Designing an antibody against a Pseudomonas LytTR domain protein

A surface that mixes aromatic rings, charged side chains and exposed backbone poses an awkward chemical problem. A binder must cover the nonpolar parts while offering partners to any polar groups it cuts off from water. The site considered here was such a surface, formed by strands and loops of a LytTR family DNA-binding domain-containing protein from Pseudomonas, and the binder was an antibody Fv. All structures were modelled, and any gain, loss or retention of binding was computed rather than measured.

Target sequence: MDGITCTKGRGKPQQLPLSAFCYFKADSKYVVGFDDGGQEYLMGHLTTLKTLKDAHPELVATHRSYLAARPITAVEKAWGGGLFAKGDNFQIPISRRYAPAIRALARQN

Starting antibody: VH: EVQLVESGGGLVQPGGSLRLSCAASGFTFSRYYMHWVRQAPGKGLEWVAATDPSDGSATYADSVKGRFTISADTSKNTAYLQMNSLRAEDTAVYYCARAGGASPLYLDYWGQGTLVTVSS VL: DIQMTQSPSSLSASVGDRVTITCRASQSVSNFLAWYQQKPGKAPKLLIYSASRLQSGVPSRFSGSRSGTDFTLTISSLQPEDFATYYCQQSYSWMTFGQGTKVEIK

Predicted complex (target, then binder):
Amino acid sequence: MDGITCTKGRGKPQQLPLSAFCYFKADSKYVVGFDDGGQEYLMGHLTTLKTLKDAHPELVATHRSYLAARPITAVEKAWGGGLFAKGDNFQIPISRRYAPAIRALARQN
Amino acid sequence: EVQLVESGGGLVQPGGSLRLSCAASGFTFSRYYMHWVRQAPGKGLEWVAATDPSDGSATYADSVKGRFTISADTSKNTAYLQMNSLRAEDTAVYYCARAGGASPLYLDYWGQGTLVTVSS
Amino acid sequence: DIQMTQSPSSLSASVGDRVTITCRASQSVSNFLAWYQQKPGKAPKLLIYSASRLQSGVPSRFSGSRSGTDFTLTISSLQPEDFATYYCQQSYSWMTFGQGTKVEIK
């Protein structure tokens, strides 16, 4: 697949490879991609986590509001018992219903 | 420009209560974890609590669990720390900070802090 | 919990010196380690994230590295504005800071 169309701040639309992103987060009406340094990239107005995952099957849902864009290599508790999916330069929350699948996936990586 | 401004610090007696505020600007508040980190005079940094403003989830250090409550109001872009049953060892400068990147890995922006003194 | 032990607790150095500060984790924290600089009376400032990645706007004289559970912050040529206390922080499990290393300019 070609790159992902996104916008940084008020800049022009650009194309970035999927590998530029650590994860995607849904924010009310928008989806935002985050890179290693925490830079936000706004997806198009019609983009949802579902449409992203449909277009990029390698993306992994960990939570209603999160997709991991890089391999998940560990599942660990964080502060006060919440579960986080961990990989290269990211950790994002795991909702309870996704936990068994994400644990299995982490063992393969 | 990302800015975090703490307020609400002051002098309080042991057993008392205090509410700290962290007014945020320059970023979409609901997208980032917010943290409180404290520093006792002449001492190092101690993580206190974190919240995800998007769903209201919260986590606490063992030293404050049950006494402190972190919260956020997305309509006001403000995080709060309600501190109850205060003790002398809670005396510190309290910083609010934003998680950067893949949360919660590191704290990329910090406020200037607000001093809480717990003394009889 | 994971303990982060910094060494030395303090050091004195001259402008232009190469300064090395170490931080040891009590167990593996992967690359989930950051370095912060704190000047007197100021809030901490993020320098290094993910053990070795330089935060935007931080001078290239700062670098970080990892060997197992040992992490190093290096200042290749100390400048007058580098007088500060430096903290490491892990975020693999909870968020734990080292006790700090104070760097004094001679």
């Amino acid at each position: 697949m070609d790159g992902i169309t996104c916008t940084k701040g008020r800049g022009k639309p650009q194309q970035l490879p999927l590998s530029a992103f650590c994860y995607f987060k849904a924010d009310s009406k928008y989806v935002v991609g985050f890179d290693d340094g925490g830079q936000e990239y706004l997806m198009g107005h019609l983009t949802t986590l579902k449409t992203l995952k449909d277009a990029h099957p390698e993306l992994v849902a960990t939570h209603r509001s999160y997709l991991a864009a890089r391999p998940i290599t560990a599942v660990e508790k964080a502060w006060g018992g919440g579960l986080f999916a961990k990989g290269d330069n990211f950790q994002i929350p795991i909702s309870r219903r996704y936990a068994p699948a994400i644990r299995a996936l982490a063992r393969q990586n | 420009e990302v800015q975090l401004v703490e307020s609400g610090g002051g002098l309080v007696q042991p057993g008392g209560s205090l509410r700290l505020s962290c007014a945020a600007s320059g970023f979409t508040f609901s997208r980032y974890y917010m943290h409180w980190v404290r520093q006792a005079p002449g001492k190092g940094l101690e993580w206190v609590a974190a919240t995800d403003p998007s769903d209201g989830s919260a986590t606490y250090a063992d030293s404050v669990k049950g006494r402190f409550t972190i919260s956020a109001d997305t309509s006001k872009n403000t995080a709060y720390l309600q501190m109850n049953s205060l003790r002398a060892e809670d005396t510190a400068v309290y910083y609010c900070a934003r998680a950067g990147g893949a949360s919660p890995l590191y704290l990329d922006y910090w406020g200037q802090g607000t001093l809480v003194t717990v003394s009889s | 919990d994971i303990q982060m032990t910094q060494s030395p607790s303090s050091l004195s150095a001259s402008v232009g010196d190469r300064v090395t500060i170490t931080c040891r984790a009590s167990q593996s924290v992967s690359n989930f380690l950051a370095w912060y600089q704190q000047k007197p009376g100021k809030a901490p400032k993020l320098l290094i994230y993910s053990a070795s990645r330089l935060q935007s706007g931080v001078p290239s004289r700062f670098s970080g590295s990892r060997s197992g559970t040992d992490f190093t912050l290096t200042i290749s040529s100390l400048q007058p504005e580098d007088f500060a206390t430096y903290y490491c922080q892990q975020s693999y499990s909870w968020m734990t800071f080292g006790q700090g290393t104070k760097v004094e300019i001679k």

The prefixes H: and L: mark the antibody's heavy and light chains, and target residues have no prefix. Numbering is sequential along each chain. Each mutant was made from the current lead and compared with it. At first the lead was the starting antibody, which could not be placed reliably on the target.

The first mutant combined H:Tyr32→Asn in CDR-H1 with L:Ser93→Ile in CDR-L3, neither original residue having assignable contacts. It was expected to be a weaker binder. One substitution traded a ring for a small amide and the other a hydroxyl for a branched hydrocarbon, but the placement remained uncertain and offered no explanation.

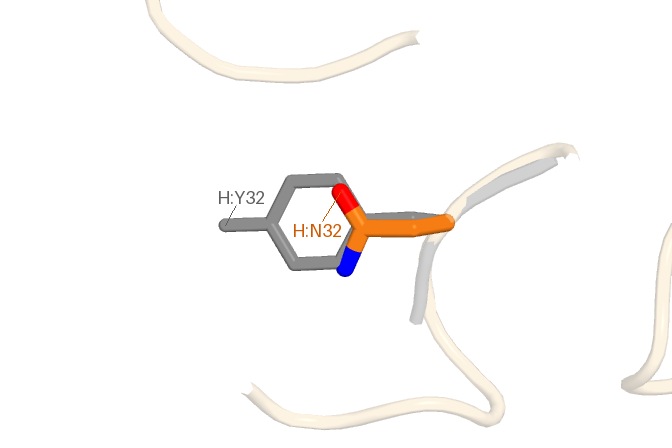
H:Tyr32→Asn is shown with the old binder laid onto the new pose, the old side chain gray and the new one orange, with no target residue (blue in other close-ups) near enough to draw. These views use one predicted model apiece and draw its polar contacts as dashes; some don't hold up in repeat predictions, and the text doesn't count them.

Next, H:Tyr106→Phe removed a hydroxyl from CDR-H3, while L:Tyr92→Asn removed a ring from CDR-L3. What these tyrosines touched was unknown. The prediction was for a weaker binder, again without a dependable complex to interpret.

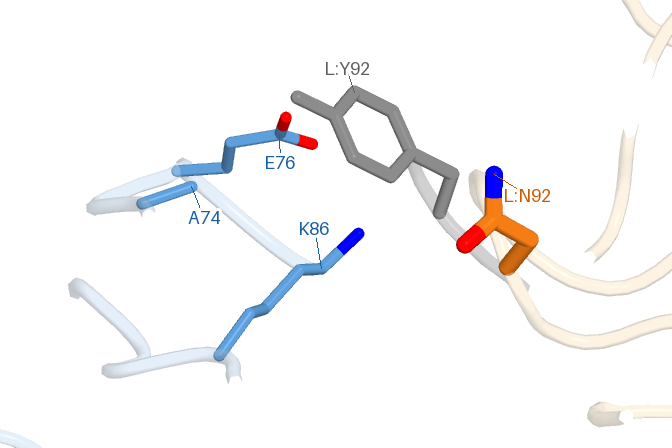
L:Tyr92→Asn is shown beside target Ala74, Glu76 and Lys86.

H:Leu105→Asn made a CDR-H3 position polar, and its companion L:Arg53→Met took a positive charge from CDR-L2. Neither old residue had known partners. This mutant was also expected to bind more weakly, and its position on the target stayed unresolved.

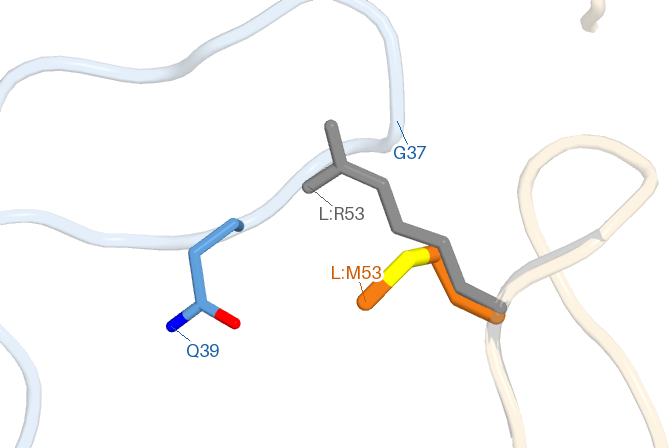
L:Arg53→Met is shown near target Gly37 and Gln39, with the old binder laid onto the new pose.

H:Ser30→Ala, H:Ser103→Asn and L:Arg53→Gly altered CDR-H1, CDR-H3 and CDR-L2 together, at positions whose contacts were likewise undefined. A weaker binder was predicted. No trustworthy contacts emerged to say why, and the starting antibody remained the lead.

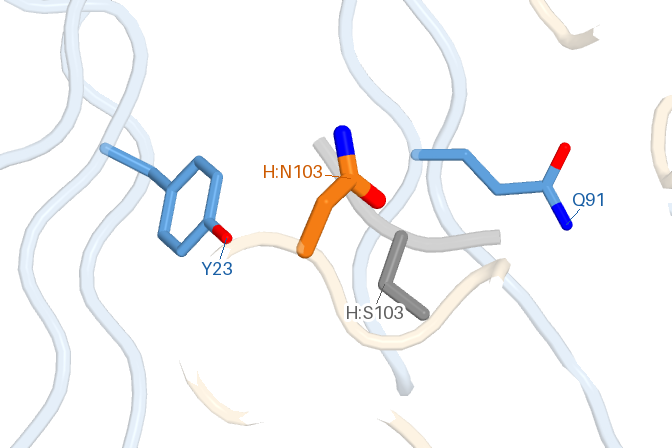
H:Ser103→Asn is shown with target Tyr23 and Gln91.

Another mutant paired H:Leu105→Gly with L:Tyr92→Asn, shrinking two bulky residues with no established partners. It was expected to be a stronger binder and became the current lead. The antibody now had a defined position, in which L:Asn92 hydrogen-bonded to Lys86 through both side chain and backbone, and H:Gly105 grazed Trp79. The amide plausibly suited the lysine, while removing the leucine may have made room for the tryptophan. L:Tyr92→Asn had fared poorly alongside H:Tyr106→Phe, however, so credit could go only to the pair.

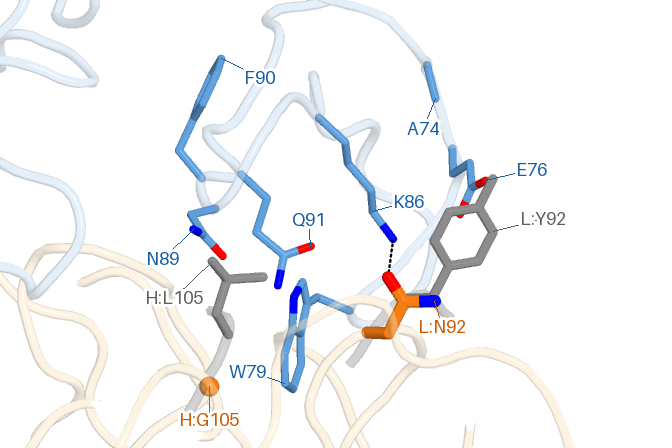
L:Tyr92→Asn and H:Leu105→Gly are shown among target residues including Glu76, Trp79, Lys86 and Gln91.

On that background came H:Gly100→Leu, H:Ser103→Thr and L:Ser50→Gly. Only H:Ser103 had held a steady contact, a hydrogen bond to Gln91. The result was expected to be a much stronger binder, and all three substitutions were carried forward. H:Leu100 lay against Gly37 and Gly38, where the lack of side chains leaves backbone open to packing. H:Thr103 bonded to the Gln91 backbone and rested against Tyr23, while L:Gly50 only brushed Asn89.

Nearby, H:Ala102 took over from H:Gly101 in bonding through its backbone to Tyr23, and it also met Phe34. L:Arg53 gained a salt bridge with Asp88. The bond from H:Ser30 to Lys25 and the packing of H:Arg31 against Asp27 were lost. A closer fit of CDR-H3 probably outweighed these losses, though no substitution was tested alone.

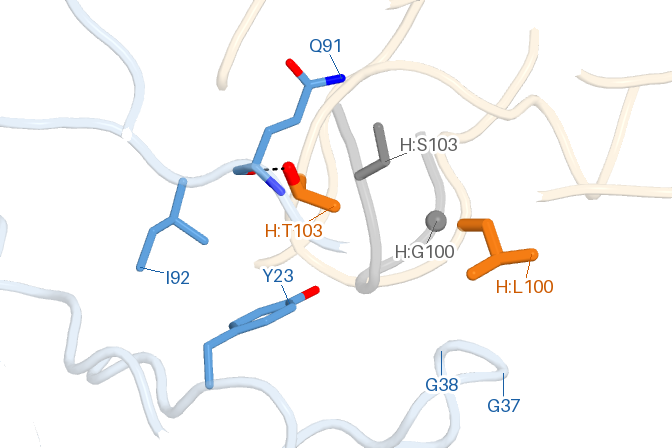
H:Ser103→Thr and H:Gly100→Leu are shown with target Tyr23, Gly37, Gly38, Gln91 and Ile92.

The next mutant carried H:Tyr32→Phe, H:Thr59→Asn and L:Asn92→Ile. In the lead, H:Tyr32 touched Phe34 and hydrogen-bonded to Glu40. H:Thr59 lay against Trp79 and Gly80 and bonded to the latter's backbone, while L:Asn92 bonded to Glu76 and Lys86. A much weaker binder was predicted, and the complex was no longer well defined. Phenylalanine and isoleucine side chains cannot make the hydrogen bonds of the residues they replaced, which was a likely contributor.

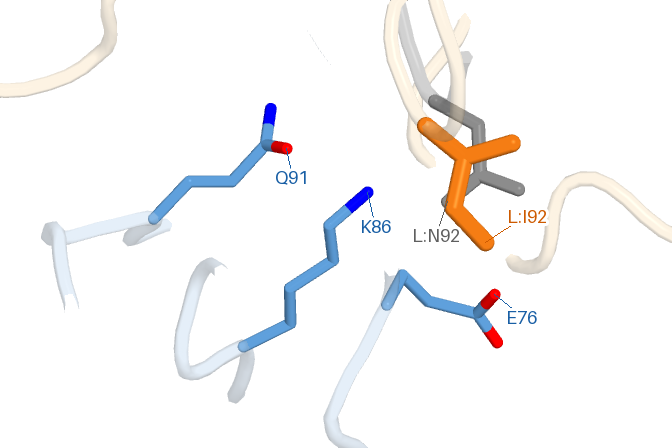
L:Asn92→Ile is shown with target Glu76, Lys86 and Gln91.

H:Asp52→Asn neutralized a residue in marginal contact with Lys25 and Tyr66, while H:Pro104→Gly removed a ring seated against Trp79 and Phe84. Together they were expected to give a far weaker binder. H:Asn52 had no lasting contact, and H:Gly104 made a backbone hydrogen bond to Trp79. Although H:Tyr33 reached Trp79, both H:Tyr32 and H:Ala102 left Phe34, and H:Arg31 lost its backbone bond to Lys25. Exchanging rigid proline for flexible glycine may have loosened the loop, though the lost charge could also have mattered.

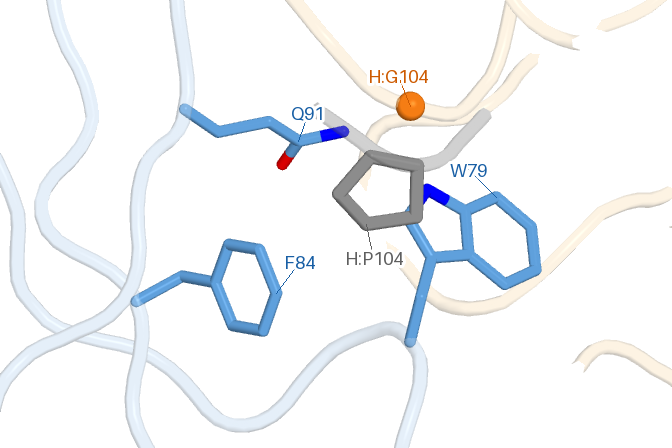
H:Pro104→Gly is shown with target Trp79, Phe84 and Gln91.

H:Tyr32→Phe was then paired with H:Thr59→Ser. This removed the hydroxyl bonded to Glu40 and trimmed a methyl from the residue beside Trp79 and Gly80. Predicted binding fell sharply. H:Phe32 still touched Phe34 and Glu40 but made no hydrogen bond, and H:Ser59 kept only Trp79. H:Ser30 and H:Arg31 gained contacts with Asp27, but H:Arg31 lost its bond to Lys25, H:Ala102 left Phe34, and H:Thr103 left Tyr23. Even conservative substitutions could apparently shift their neighbors, and a carboxylate beside a ring with no donor was probably unfavorable.

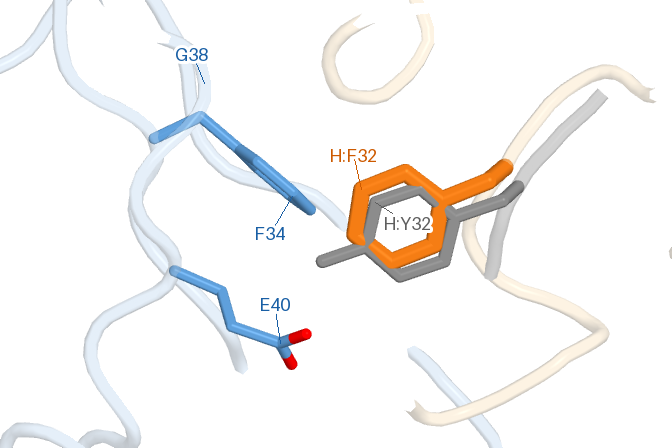
H:Tyr32→Phe is shown with target Phe34, Gly38 and Glu40.

H:Arg31→Gly came together with L:Asn92→Lys. The arginine had formed salt bridges with Asp27 and Glu40, leaned on Val32 and bonded through its backbone to Lys25. The asparagine had linked Glu76 and Lys86. This mutant was expected to be a much weaker binder, and it could not be positioned with confidence. Likely causes were the loss of a positive partner for the acidic patch and the placing of a new positive charge near Lys86.

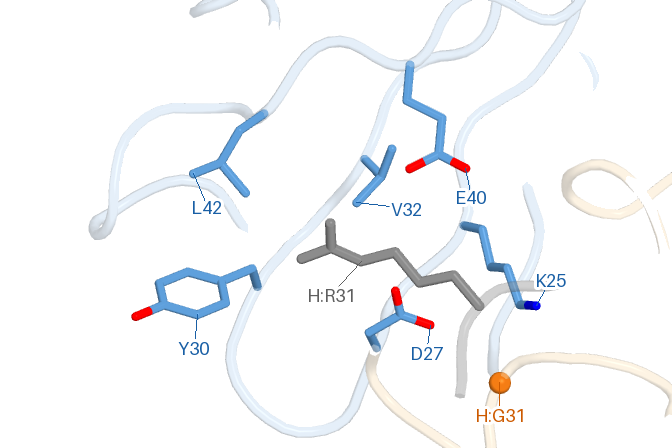
H:Arg31→Gly is shown among target residues including Lys25, Asp27, Val32 and Glu40.

H:Pro104→Tyr, H:Gly105→Arg and L:Asn92→Ser changed the proline on Trp79 and Phe84, the glycine at the edge of Trp79, and the amide serving Glu76 and Lys86. The calculation pointed to a far weaker binder, with no credible binding mode. Large side chains may have crowded Trp79, and serine may have been too short to replace asparagine, but no contacts were available to check either idea.

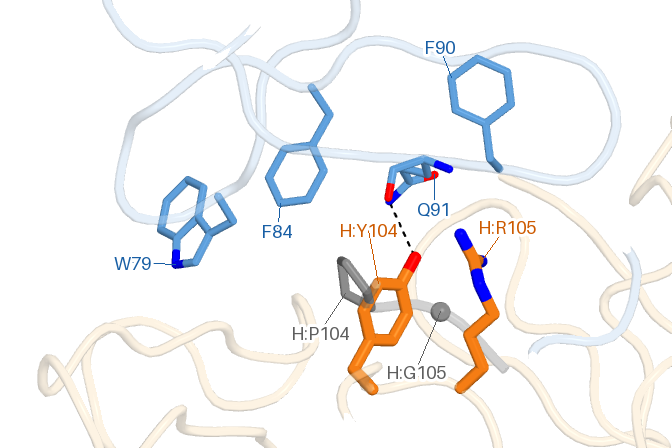
H:Pro104→Tyr and H:Gly105→Arg are shown with target Trp79, Phe84, Phe90 and Gln91.

L:Ser91→Gly and L:Trp94→Gln both lay in CDR-L3, where the serine's backbone had bonded to Gln91 and the tryptophan had rested on Ala78. This mutant was expected to be a much stronger binder and became the current lead. L:Gly91 kept the backbone bond, which needed no side chain, and L:Gln94 only skimmed Trp79 and Gly80. These contacts did not explain so large a gain, although reduced bulk may have let the loop settle more easily.

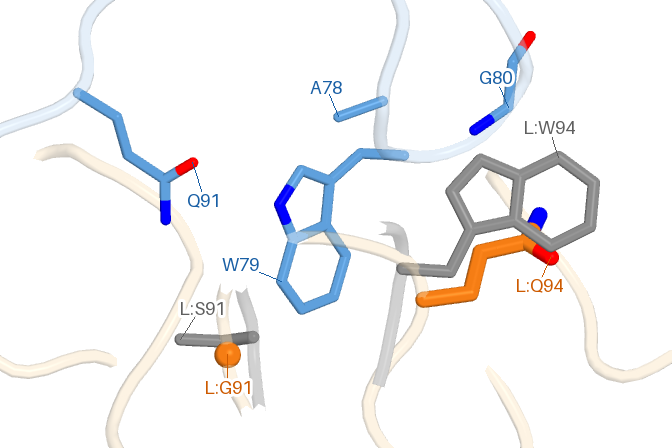
L:Ser91→Gly and L:Trp94→Gln are shown with target Ala78, Trp79, Gly80 and Gln91.

H:Ala102→Phe and L:Ser93→Arg enlarged two small residues. The alanine had nestled among Tyr23, Lys25 and Phe34, its backbone bonded to Tyr23 and Tyr66, whereas the serine had scarcely reached Ala78 and Trp79. A much weaker binder was predicted. H:Phe102 made only glancing contact with Tyr23 and Gln91, while H:Arg31 lost its bond to Lys25, H:Leu100 left Gly38, and H:Thr103 left Tyr23. The light chain gained contacts: L:Arg93 formed a salt bridge with Glu76 and a backbone bond to Trp79, L:Phe32 met Asn89, and L:Gln94 settled on Trp79. The phenyl ring was probably too large for the alanine's niche, a cost these gains did not appear to repay.

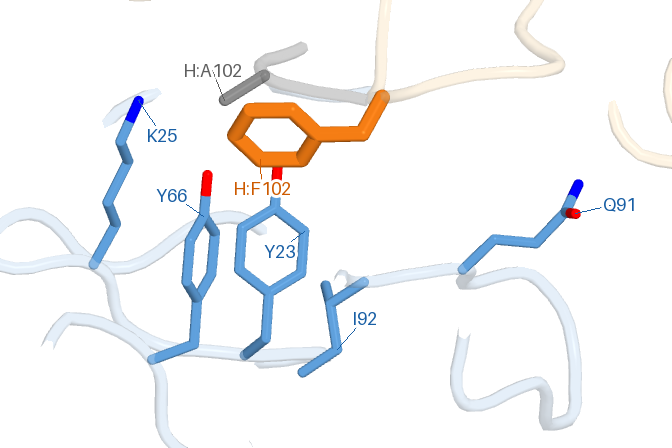
H:Ala102→Phe is shown with target Tyr23, Lys25, Tyr66, Gln91 and Ile92, the old binder laid onto the new pose.

L:Phe32→Asn replaced a CDR-L1 ring lying against Lys86, Phe90 and Gln91, while L:Asn92→Ser shortened the partner of Glu76 and Lys86. The mutant was expected to bind far more weakly, and its placement became unreliable. Both old residues had engaged Lys86, so that lysine may have lost its packing and its polar support at once.

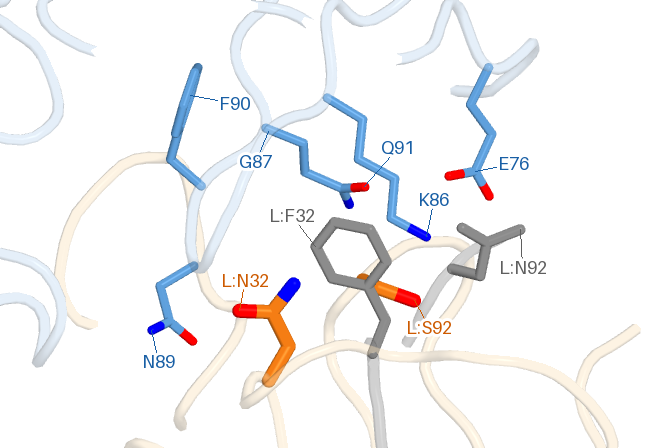
L:Asn92→Ser and L:Phe32→Asn are shown among target residues including Glu76, Lys86, Phe90 and Gln91.

L:Tyr49→Leu was combined with L:Arg53→Lys. The framework tyrosine had covered Asp36 and Gly37, and the arginine had touched Asn89 and formed salt bridges with Asp36 and Asp88. Predicted binding was essentially unchanged, and the current lead was kept. L:Leu49 just reached Asp36, and L:Lys53 lay against it with no salt bridge. The lost interactions apparently contributed little, perhaps because water competed well for these charges.

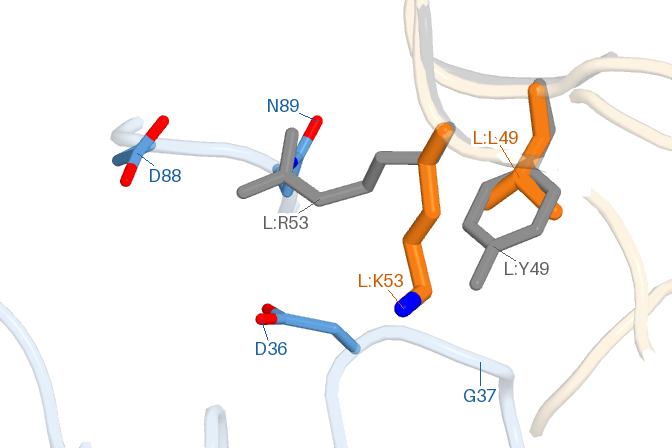
L:Arg53→Lys and L:Tyr49→Leu are shown with target Asp36, Gly37, Asp88 and Asn89.

H:Leu100→Met and H:Ala102→Val altered the leucine on Gly37 and Gly38 and the alanine among Tyr23, Lys25, Phe34 and Tyr66. This mutant was expected to be a much weaker binder. H:Met100 kept only Gly37. H:Val102 touched Tyr23 and Tyr66 and still bonded to Tyr23, but it lost the Tyr66 bond and the packing on Lys25 and Phe34. H:Thr103 again left Tyr23. As with phenylalanine, added bulk at H:102 seemed to displace the loop, though the methionine may have shared responsibility.

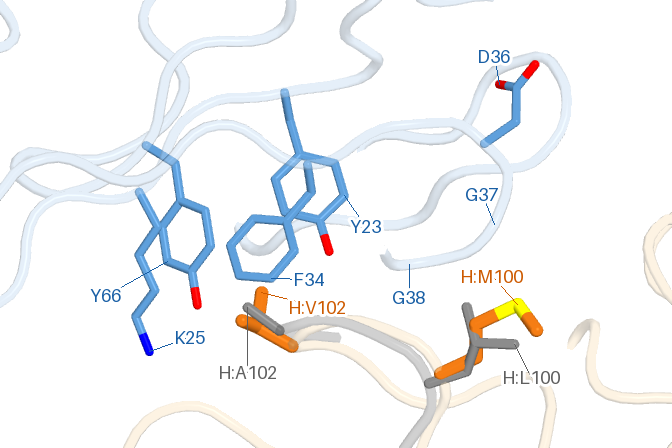
H:Ala102→Val and H:Leu100→Met are shown among target residues including Tyr23, Lys25, Phe34, Gly37, Gly38 and Tyr66.

The best design overall carried H:Gly100→Leu, H:Ser103→Thr, H:Leu105→Gly, L:Ser50→Gly, L:Ser91→Gly, L:Tyr92→Asn and L:Trp94→Gln. It was expected to be a much stronger binder than the starting antibody, and its interface was modelled with confidence.

Final antibody: VH: EVQLVESGGGLVQPGGSLRLSCAASGFTFSRYYMHWVRQAPGKGLEWVAATDPSDGSATYADSVKGRFTISADTSKNTAYLQMNSLRAEDTAVYYCARALGATPGYLDYWGQGTLVTVSS VL: DIQMTQSPSSLSASVGDRVTITCRASQSVSNFLAWYQQKPGKAPKLLIYGASRLQSGVPSRFSGSRSGTDFTLTISSLQPEDFATYYCQQGNSQMTFGQGTKVEIK

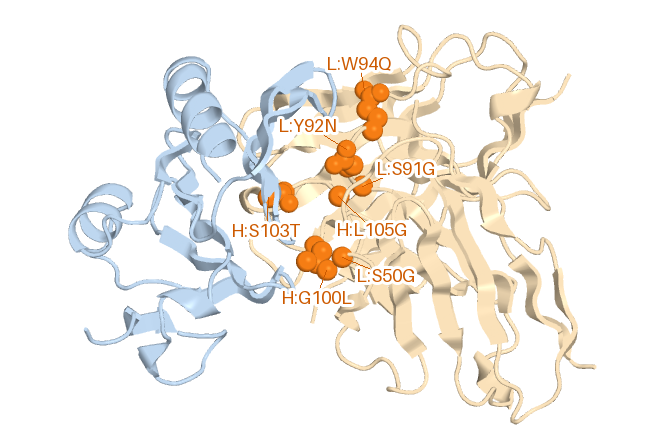
The whole final complex is shown with the target pale blue, the antibody pale orange, and side chains differing from the start as orange spheres.

The predictions favored a closely fitted CDR-H3, with leucine at H:100 over Gly37 and Gly38, a small alanine at H:102, threonine at H:103 between Tyr23 and Gln91, proline at H:104 against Trp79 and Phe84, and glycine at H:105. H:His35, H:Trp47, H:Thr59 and L:Met95 completed the packing around Trp79. They also favored matched polar partners on either side: a positive H:Arg31 for Asp27 and Glu40, the H:Tyr32 hydroxyl for Glu40, and a neutral amide at L:92 for Glu76 and Lys86, supported by the L:Phe32 ring. Less bulk was preferred at L:91 and L:94, while L:49 and L:53 tolerated the changes tried.

Because substitutions always came in groups, these preferences remained inferences. Within that limit, the predictions argued against enlarging H:Ala102, replacing H:Pro104 or L:Phe32, and removing the polar groups of H:Arg31, H:Tyr32 or L:Asn92.